# Varying a minibinder against an ABC transporter ATPase

This site poses a problem of mixed chemistry. Lysines and arginines lie among hydrophobic side chains and stretches of accessible backbone, so a binder has to cover nonpolar surface while accommodating the charges and hydrogen-bonding groups beside it. The target was an ABC transporter ATPase from Ornithobacterium rhinotracheale, possibly a single domain of it.

Target sequence: MISEYFTTFPPEARLWIFMGERSFSPEEEKFIDEKLNNFLPEWNAHGKEMKAEFKILYHQFIVLVADESFTVASGCSIDSLTRVFKSLEQDLNLKLTNRMLIPFKADDKIETLTLKAFSQAVKNKEISSETIVFDNSVANLQDFRQKWELPLAQSWAKKFL

The binder was a 63-residue minibinder that met the target through helices 1 and 3.

Starting sequence: SQFEEIAKILFDALDMNRQYGDRDAMRRKLEEAKALVKKYDLSDEDRRLIGFVIDDFENLLAQ

Predicted starting complex, target first:
């Protein structure tokens, strides 16, 4: 259950979601895990360490949270976060930042489609009002728990119906 | 294609804004995309889909 993640963080904790253009292999998940565990202890803003945690979900999403109650993320800290994810893309030969892909659940798997393909799949009833769609634009933990995955009819993407 | 050109401008700007917060650059990219929508003779379907992305873009900028 999504509510079981990040239980030591407040609901306003800042959150980032990075999505693989395809699912990760177990070896790739280990690599991501090691790289982020090496990065997070050194991640700081204003000379102070940030309290942060990450999870890999559905073998395709990397969800990272930071508790800004002690240290608010700076432009430099966001740059370093962006650089580590760009480094991951290079190491894995895999895009993690392509927002032109719309993620949804199909038969217990995550699938992605371009905007046009997604719209056509809805028109063809290959994707229904009950299909779970993801909103990777959620920016805090409360919205992640409430809005990240929802049936299409209740989601950001309901306009495609 | 003309659709893909416009969509890429918008999606790249949204992604960069989320990461960097440069709202002025984001507004300039939005106006660039709108100008291309007026310039190009897009199909009704393409206009509708680009409109969805532009609406999301404008809502984000209004926050």
């Amino acid at each position: 259950m999504i509510s079981e993640y990040f239980t030591t963080f407040p609901p306003e904790a800042r959150l980032w979601i990075f999505m693989g253009e395809r699912s990760f292999s177990p070896e790739e998940e280990k690599f991501i895990d090691e790289k982020l565990n090496n990065f997070l202890p050194e991640w700081n803003a204003h000379g102070k360490e940030m309290k942060a945690e990450f999870k890999i979900l559905y073998h395709q999403f990397i969800v990272l949270v930071a508790d800004e109650s002690f240290t608010v993320a700076s432009g430099c800290s966001i740059d370093s976060l962006t650089r580590v994810f760009k480094s991951l893309e290079q190491d894995l030969n895999l895009k993690l930042t392509n927002r032109m892909l719309i993620p949804f659940k199909a038969d217990d798997k995550i699938e992605t489609l371009t905007l046009k393909a997604f719209s056509q799949a809805v028109k063809n009833k290959e994707i229904s009002s009950e299909t779970i769609v993801f909103d990777n634009s959620v920016a805090n933990l409360q919205d992640f728990r409430q809005k990240w995955e929802l049936p299409l009819a209740q989601s950001w993407a309901k306009k495609f119906l | 294609s003309q659709f893909e050109e416009i969509a890429k401008i918008l999606f790249d700007a949204l992604d960069m804004n989320r990461q960097y917060g440069d709202r002025d650059a984001m507004r300039r990219k939005l106006e660039e995309a709108k100008a291309l929508v007026k310039k190009y003779d897009l199909s009704d379907e393409d206009r509708r889909l680009i409109g969805f992305v532009i609406d999301d873009f404008e809502n984000l900028l209004a926050q």

All structures were computed, and each effect came from comparing predictions rather than from measurement. Each step mutated the baseline, meaning the best design up to that point.

## Step 1: D46Y

With D46Y, the binder was predicted to bind far less avidly. D46, on helix 3, had formed a salt bridge with target K116, and the variant could not be placed reliably on the target. A bulky ring may fit poorly there, though no contacts were available to confirm it. D46 stayed.

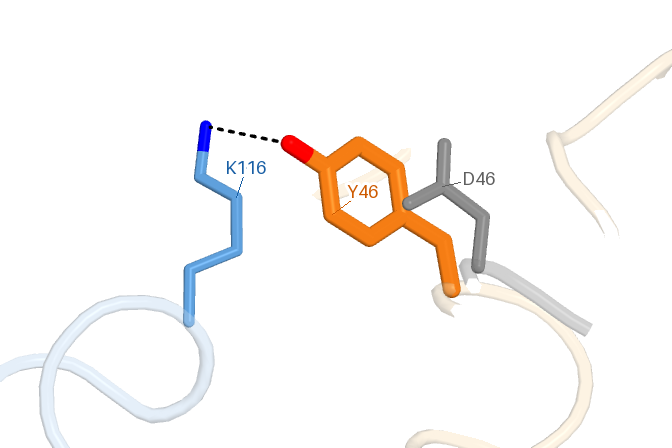
D46Y beside target K116, with the old side chain gray, the new one orange and target residues blue. These views use one predicted model apiece and draw its polar contacts as dashes; the description keeps to bonds found in a majority of the models.

## Step 2: F3S

The F3S variant was expected to bind less avidly than the baseline. On helix 1, F3 had rested against target L115 and K116, whereas serine made no lasting contact. Losing that nonpolar cover probably outweighed the contacts that binder R18 gained with target R14 and S137. F3 was retained.

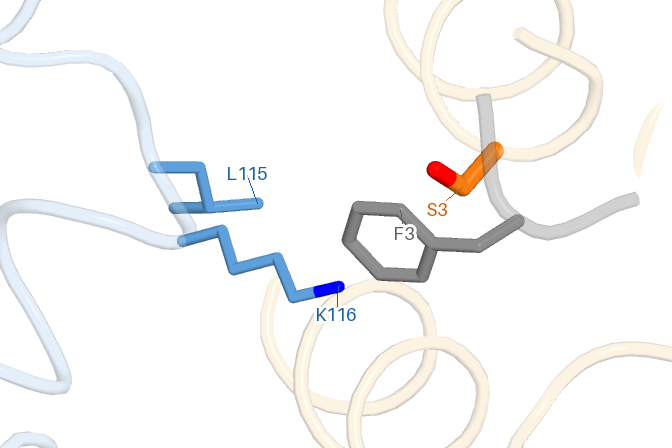
F3S with target L115 and K116.

## Step 3: D46K/D56E

Predicted affinity after D46K/D56E stood below that of the baseline. The aspartates had paired with target K116 and K159, respectively, and the variant had no dependable pose. Repulsion between the new lysine and target K116 was plausible, but neither mutation was isolated. Both were dropped.

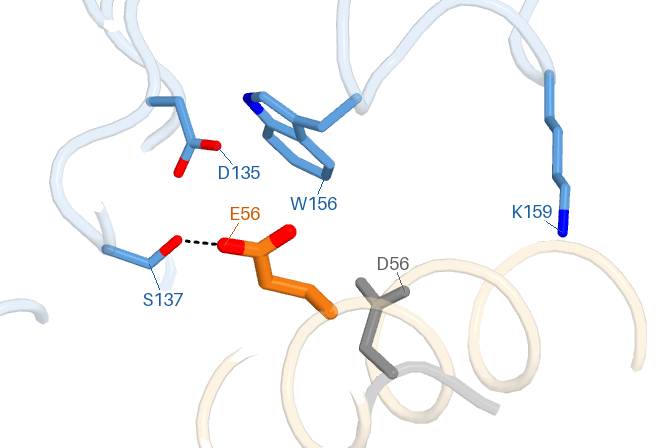
D56E with target D135, S137, W156 and K159.

## Step 4: R18K

With R18K, the binder was predicted to bind much as before. R18, on helix 1, had hydrogen-bonded to the backbone of target L15 and V138, close to the like charge of target R99. Lysine made backbone hydrogen bonds with target R14, N136 and V138 and touched A139. The rearrangement brought no evident advantage, so the baseline held.

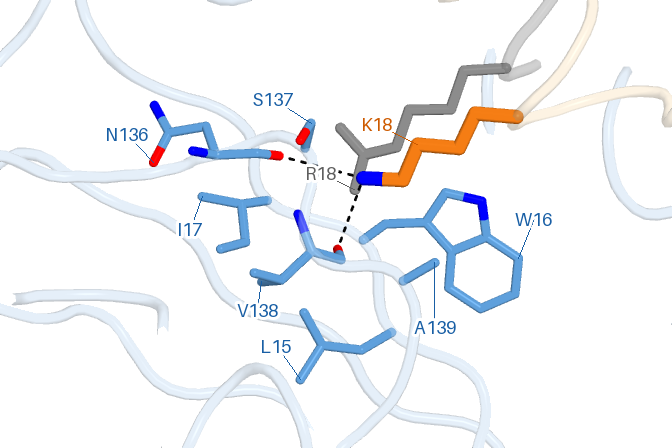
R18K with target L15, N136, V138 and A139.

## Step 5: R18Q

The R18Q variant was expected to bind more avidly than the baseline. Glutamine kept the bonds to target L15 and V138, added a backbone hydrogen bond with R14, lay against S137 and hydrogen-bonded to R99. Binder Q19 also gained a backbone bond with target W16. In this background, a neutral amide that both donates and accepts hydrogen bonds probably suited the spot better than a cation. R18Q was carried forward.

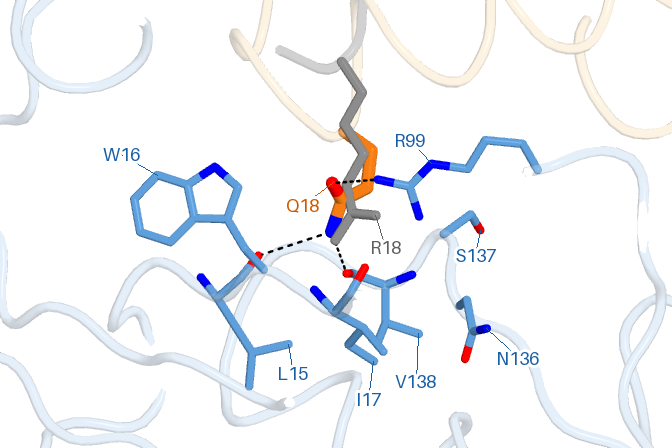
R18Q with target L15, R99, S137 and V138.

## Step 6: Y20R

Computed affinity after Y20R stood about level with the baseline. Both side chains reached from helix 1 to target I78, and arginine replaced a hydrogen bond to target D79 with a salt bridge. The exchange appeared even, and Y20 stayed.

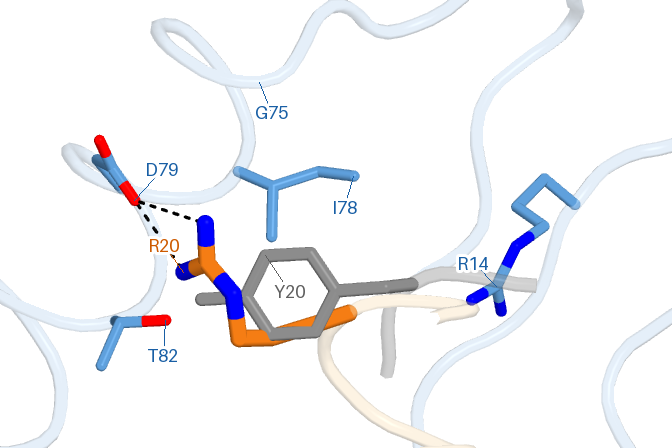
Y20R with target I78, D79 and T82.

## Step 7: D55N/D56E

With D55N/D56E, modelled binding was essentially unchanged. On helix 3, N55 gave up a salt bridge with target K159, while E56, like D56 in this baseline, only grazed the target. Binder F52 also lost contact with target F160. These losses seemed to cost little, but the pair was not kept.

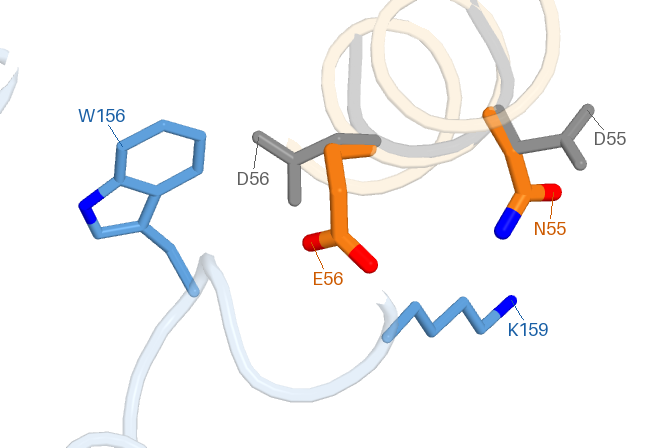
D55N/D56E with target W156 and K159.

## Step 8: F11D

The F11D variant was predicted to bind less avidly than the baseline. F11, on helix 1, had covered target R99 and M100. Aspartate scarcely reached M100, and the binder adopted another pose. Despite its arginine, this patch apparently preferred a ring to a small countercharge. F11 remained.

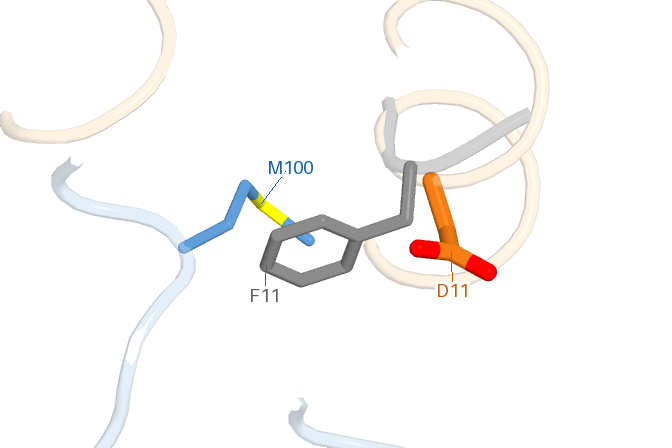
F11D near target M100, with the old binder laid onto the new pose.

## Step 9: Y20V/E45D

Predicted affinity after Y20V/E45D fell below that of the baseline. V20 lost the tyrosine's contacts with target I78 and D79, making a backbone hydrogen bond with R14 instead. On helix 3, D45 lost the salt bridge to target K123. Shorter reach at either position could explain the result, and neither mutation was kept.

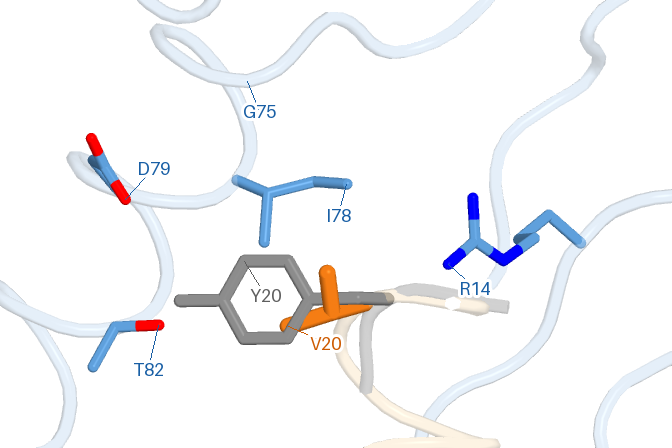
Y20V with target R14, I78 and D79.

## Step 10: Q18E

With Q18E, the binder was expected to bind far less avidly. The glutamine's hydrogen bonds to target R14, L15, R99 and V138 disappeared, and in the altered pose E18 only brushed target K95. Glutamate is similar in size, but its carboxylate cannot donate hydrogen bonds, which probably made it a poor partner for the target backbone. Q18 stayed.

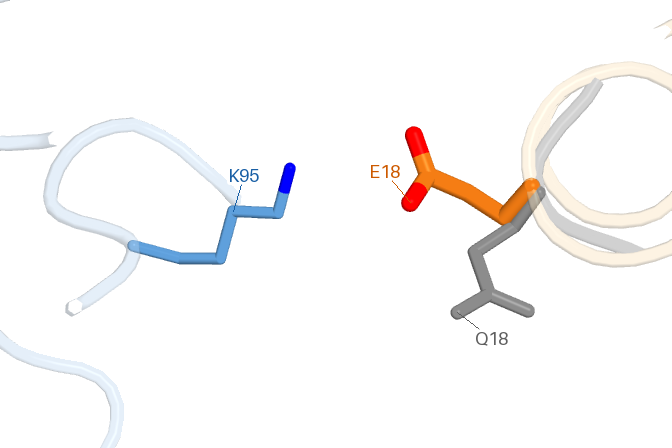
Q18E near target K95, with the old binder laid onto the new pose.

## Step 11: Q19M/D46L

The Q19M/D46L variant was predicted to bind about as well as the baseline. M19 added packing against target W16 and I78, and L46 leaned on target K116 in place of the salt bridge. Binder Q18 lost its bonds to target L15 and R99. Gains and losses may have cancelled, but an acid at binder position 46 was evidently dispensable in this pairing. The baseline held.

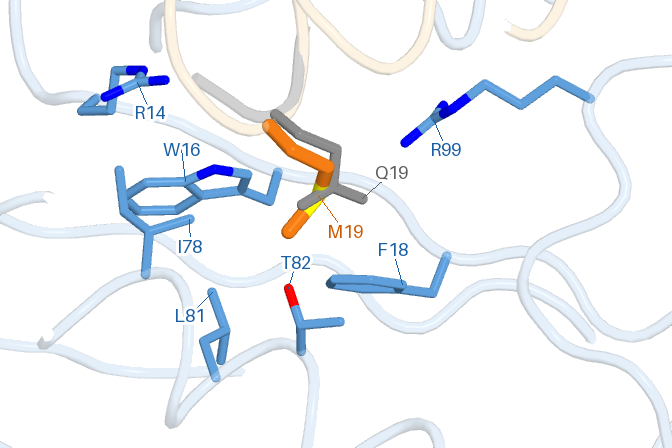
Q19M with target R14, W16, F18 and I78.

## Step 12: D56W

Computed affinity after D56W stood far above that of the baseline. Aspartate had hardly reached target W156 and K159, whereas tryptophan settled against D135, S137 and W156. Its large ring probably covered surface that had gone unused. Contacts on helix 1 shifted too: binder Q18 gained target W16, and binder D15 lost a salt bridge with target R99. D56W was carried forward.

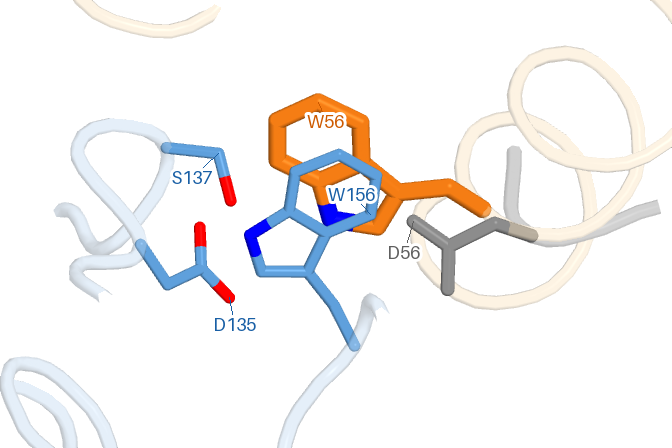
D56W with target D135, S137 and W156.

## Step 13: F3L/F11Y

With F3L/F11Y, the binder was predicted to bind about as before. L3 still met target K116 and Y11 still met target M100, although both lost target L115. Binder Q19 gained packing against target W16. Other sizeable, largely nonpolar residues thus seemed tolerable, but both phenylalanines stayed.

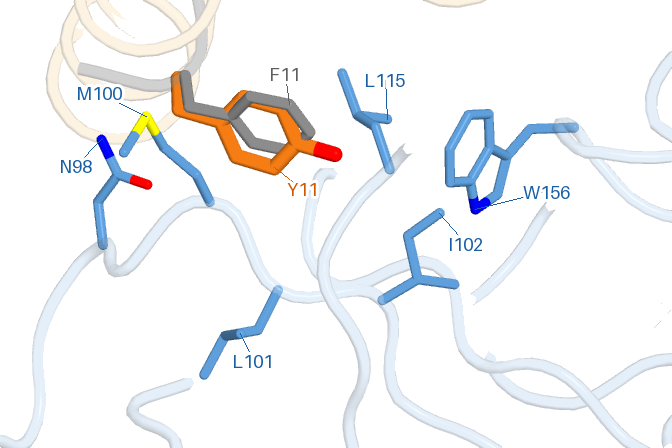
F11Y with target M100, L115 and their neighbours.

## Step 14: Q19F/L60I

The Q19F/L60I variant was expected to bind less avidly than the baseline. F19 lay against target W16 and F18 but lost the backbone bond with W16, and binder Q18 lost its bonds with target R14 and L15. On helix 3, I60 nearly let go of target S137. The ring may have disturbed the hydrogen bonding, though L60I could also have been responsible. Both were dropped.

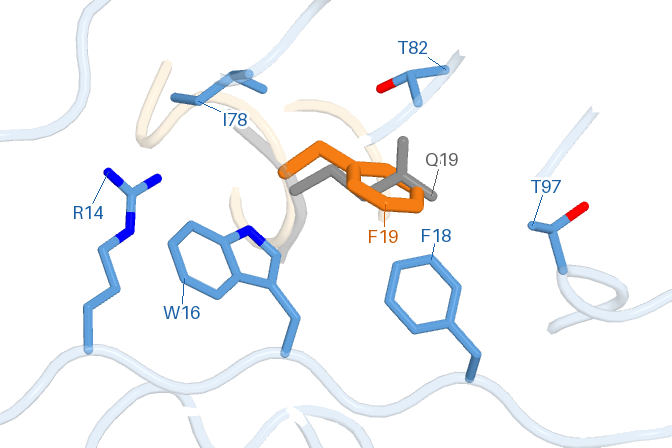
Q19F with target R14, W16 and F18.

## Step 15: Q19I/F52I

Predicted affinity after Q19I/F52I stood above that of the baseline. I19 packed against target W16 and F18, keeping the backbone bond with W16 but not R14. On helix 3, I52 preserved the contacts with target K159 and F160. Elsewhere, binder L14, Y20 and R48 gained target S137, T82 and S119, respectively. Added packing may have helped, but neither mutation could be credited alone. Both were carried forward.

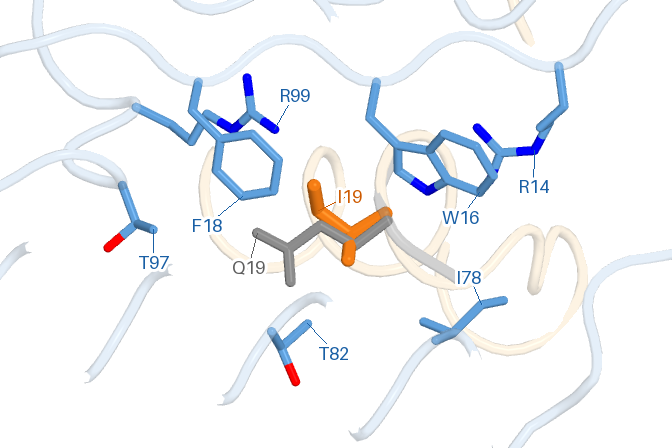
Q19I with target R14, W16 and F18.

## Step 16: Q18R

With Q18R, modelled binding stayed about the same. Arginine replaced the glutamine's network with a hydrogen bond to the backbone of target I17, and binder D12 gained a salt bridge with target R99. Some nearby packing was also lost, so the contacts did not readily explain the tie. Glutamine's earlier advantage apparently depended on the surrounding sequence. Q18 was retained.

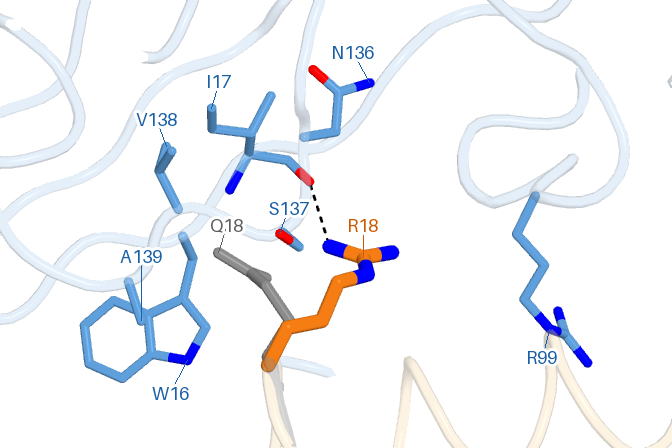
Q18R with target I17, R99 and V138.

## The resulting design: R18Q/Q19I/F52I/D56W

The best design overall came from step 15. It had a confidently modelled interface and was predicted to bind far more avidly than the start.

Final sequence: SQFEEIAKILFDALDMNQIYGDRDAMRRKLEEAKALVKKYDLSDEDRRLIGIVIDWFENLLAQ

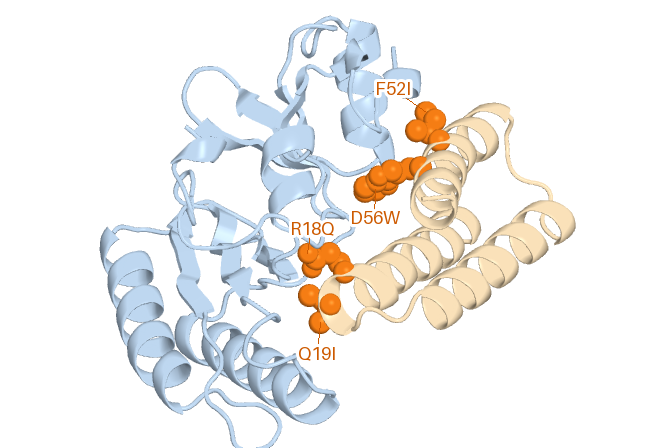
The whole final complex, with the target pale blue, the binder pale orange and the R18Q/Q19I/F52I/D56W side chains as orange spheres.

## What this target wants from a binder

On binder helix 3, the predictions favored tryptophan at position 56, against target D135, S137 and W156. Hydrophobic residues at 49 and 52 covered target F160, while acids at 45 and 46 paired with target K123 and K116.

On helix 1, they favored sizeable, largely nonpolar residues at 3 and 11, facing target M100, L115 and K116. Position 18 suited a hydrogen-bond donor for the target backbone, with glutamine matching or beating arginine. Isoleucine at 19, against target W16 and F18, was favored together with isoleucine at 52.

The predictions argued most strongly against glutamate at binder position 18 and tyrosine at 46, and also against small polar residues at 3 or 11. D46K/D56E, Y20V/E45D and Q19F/L60I were disfavored as pairs.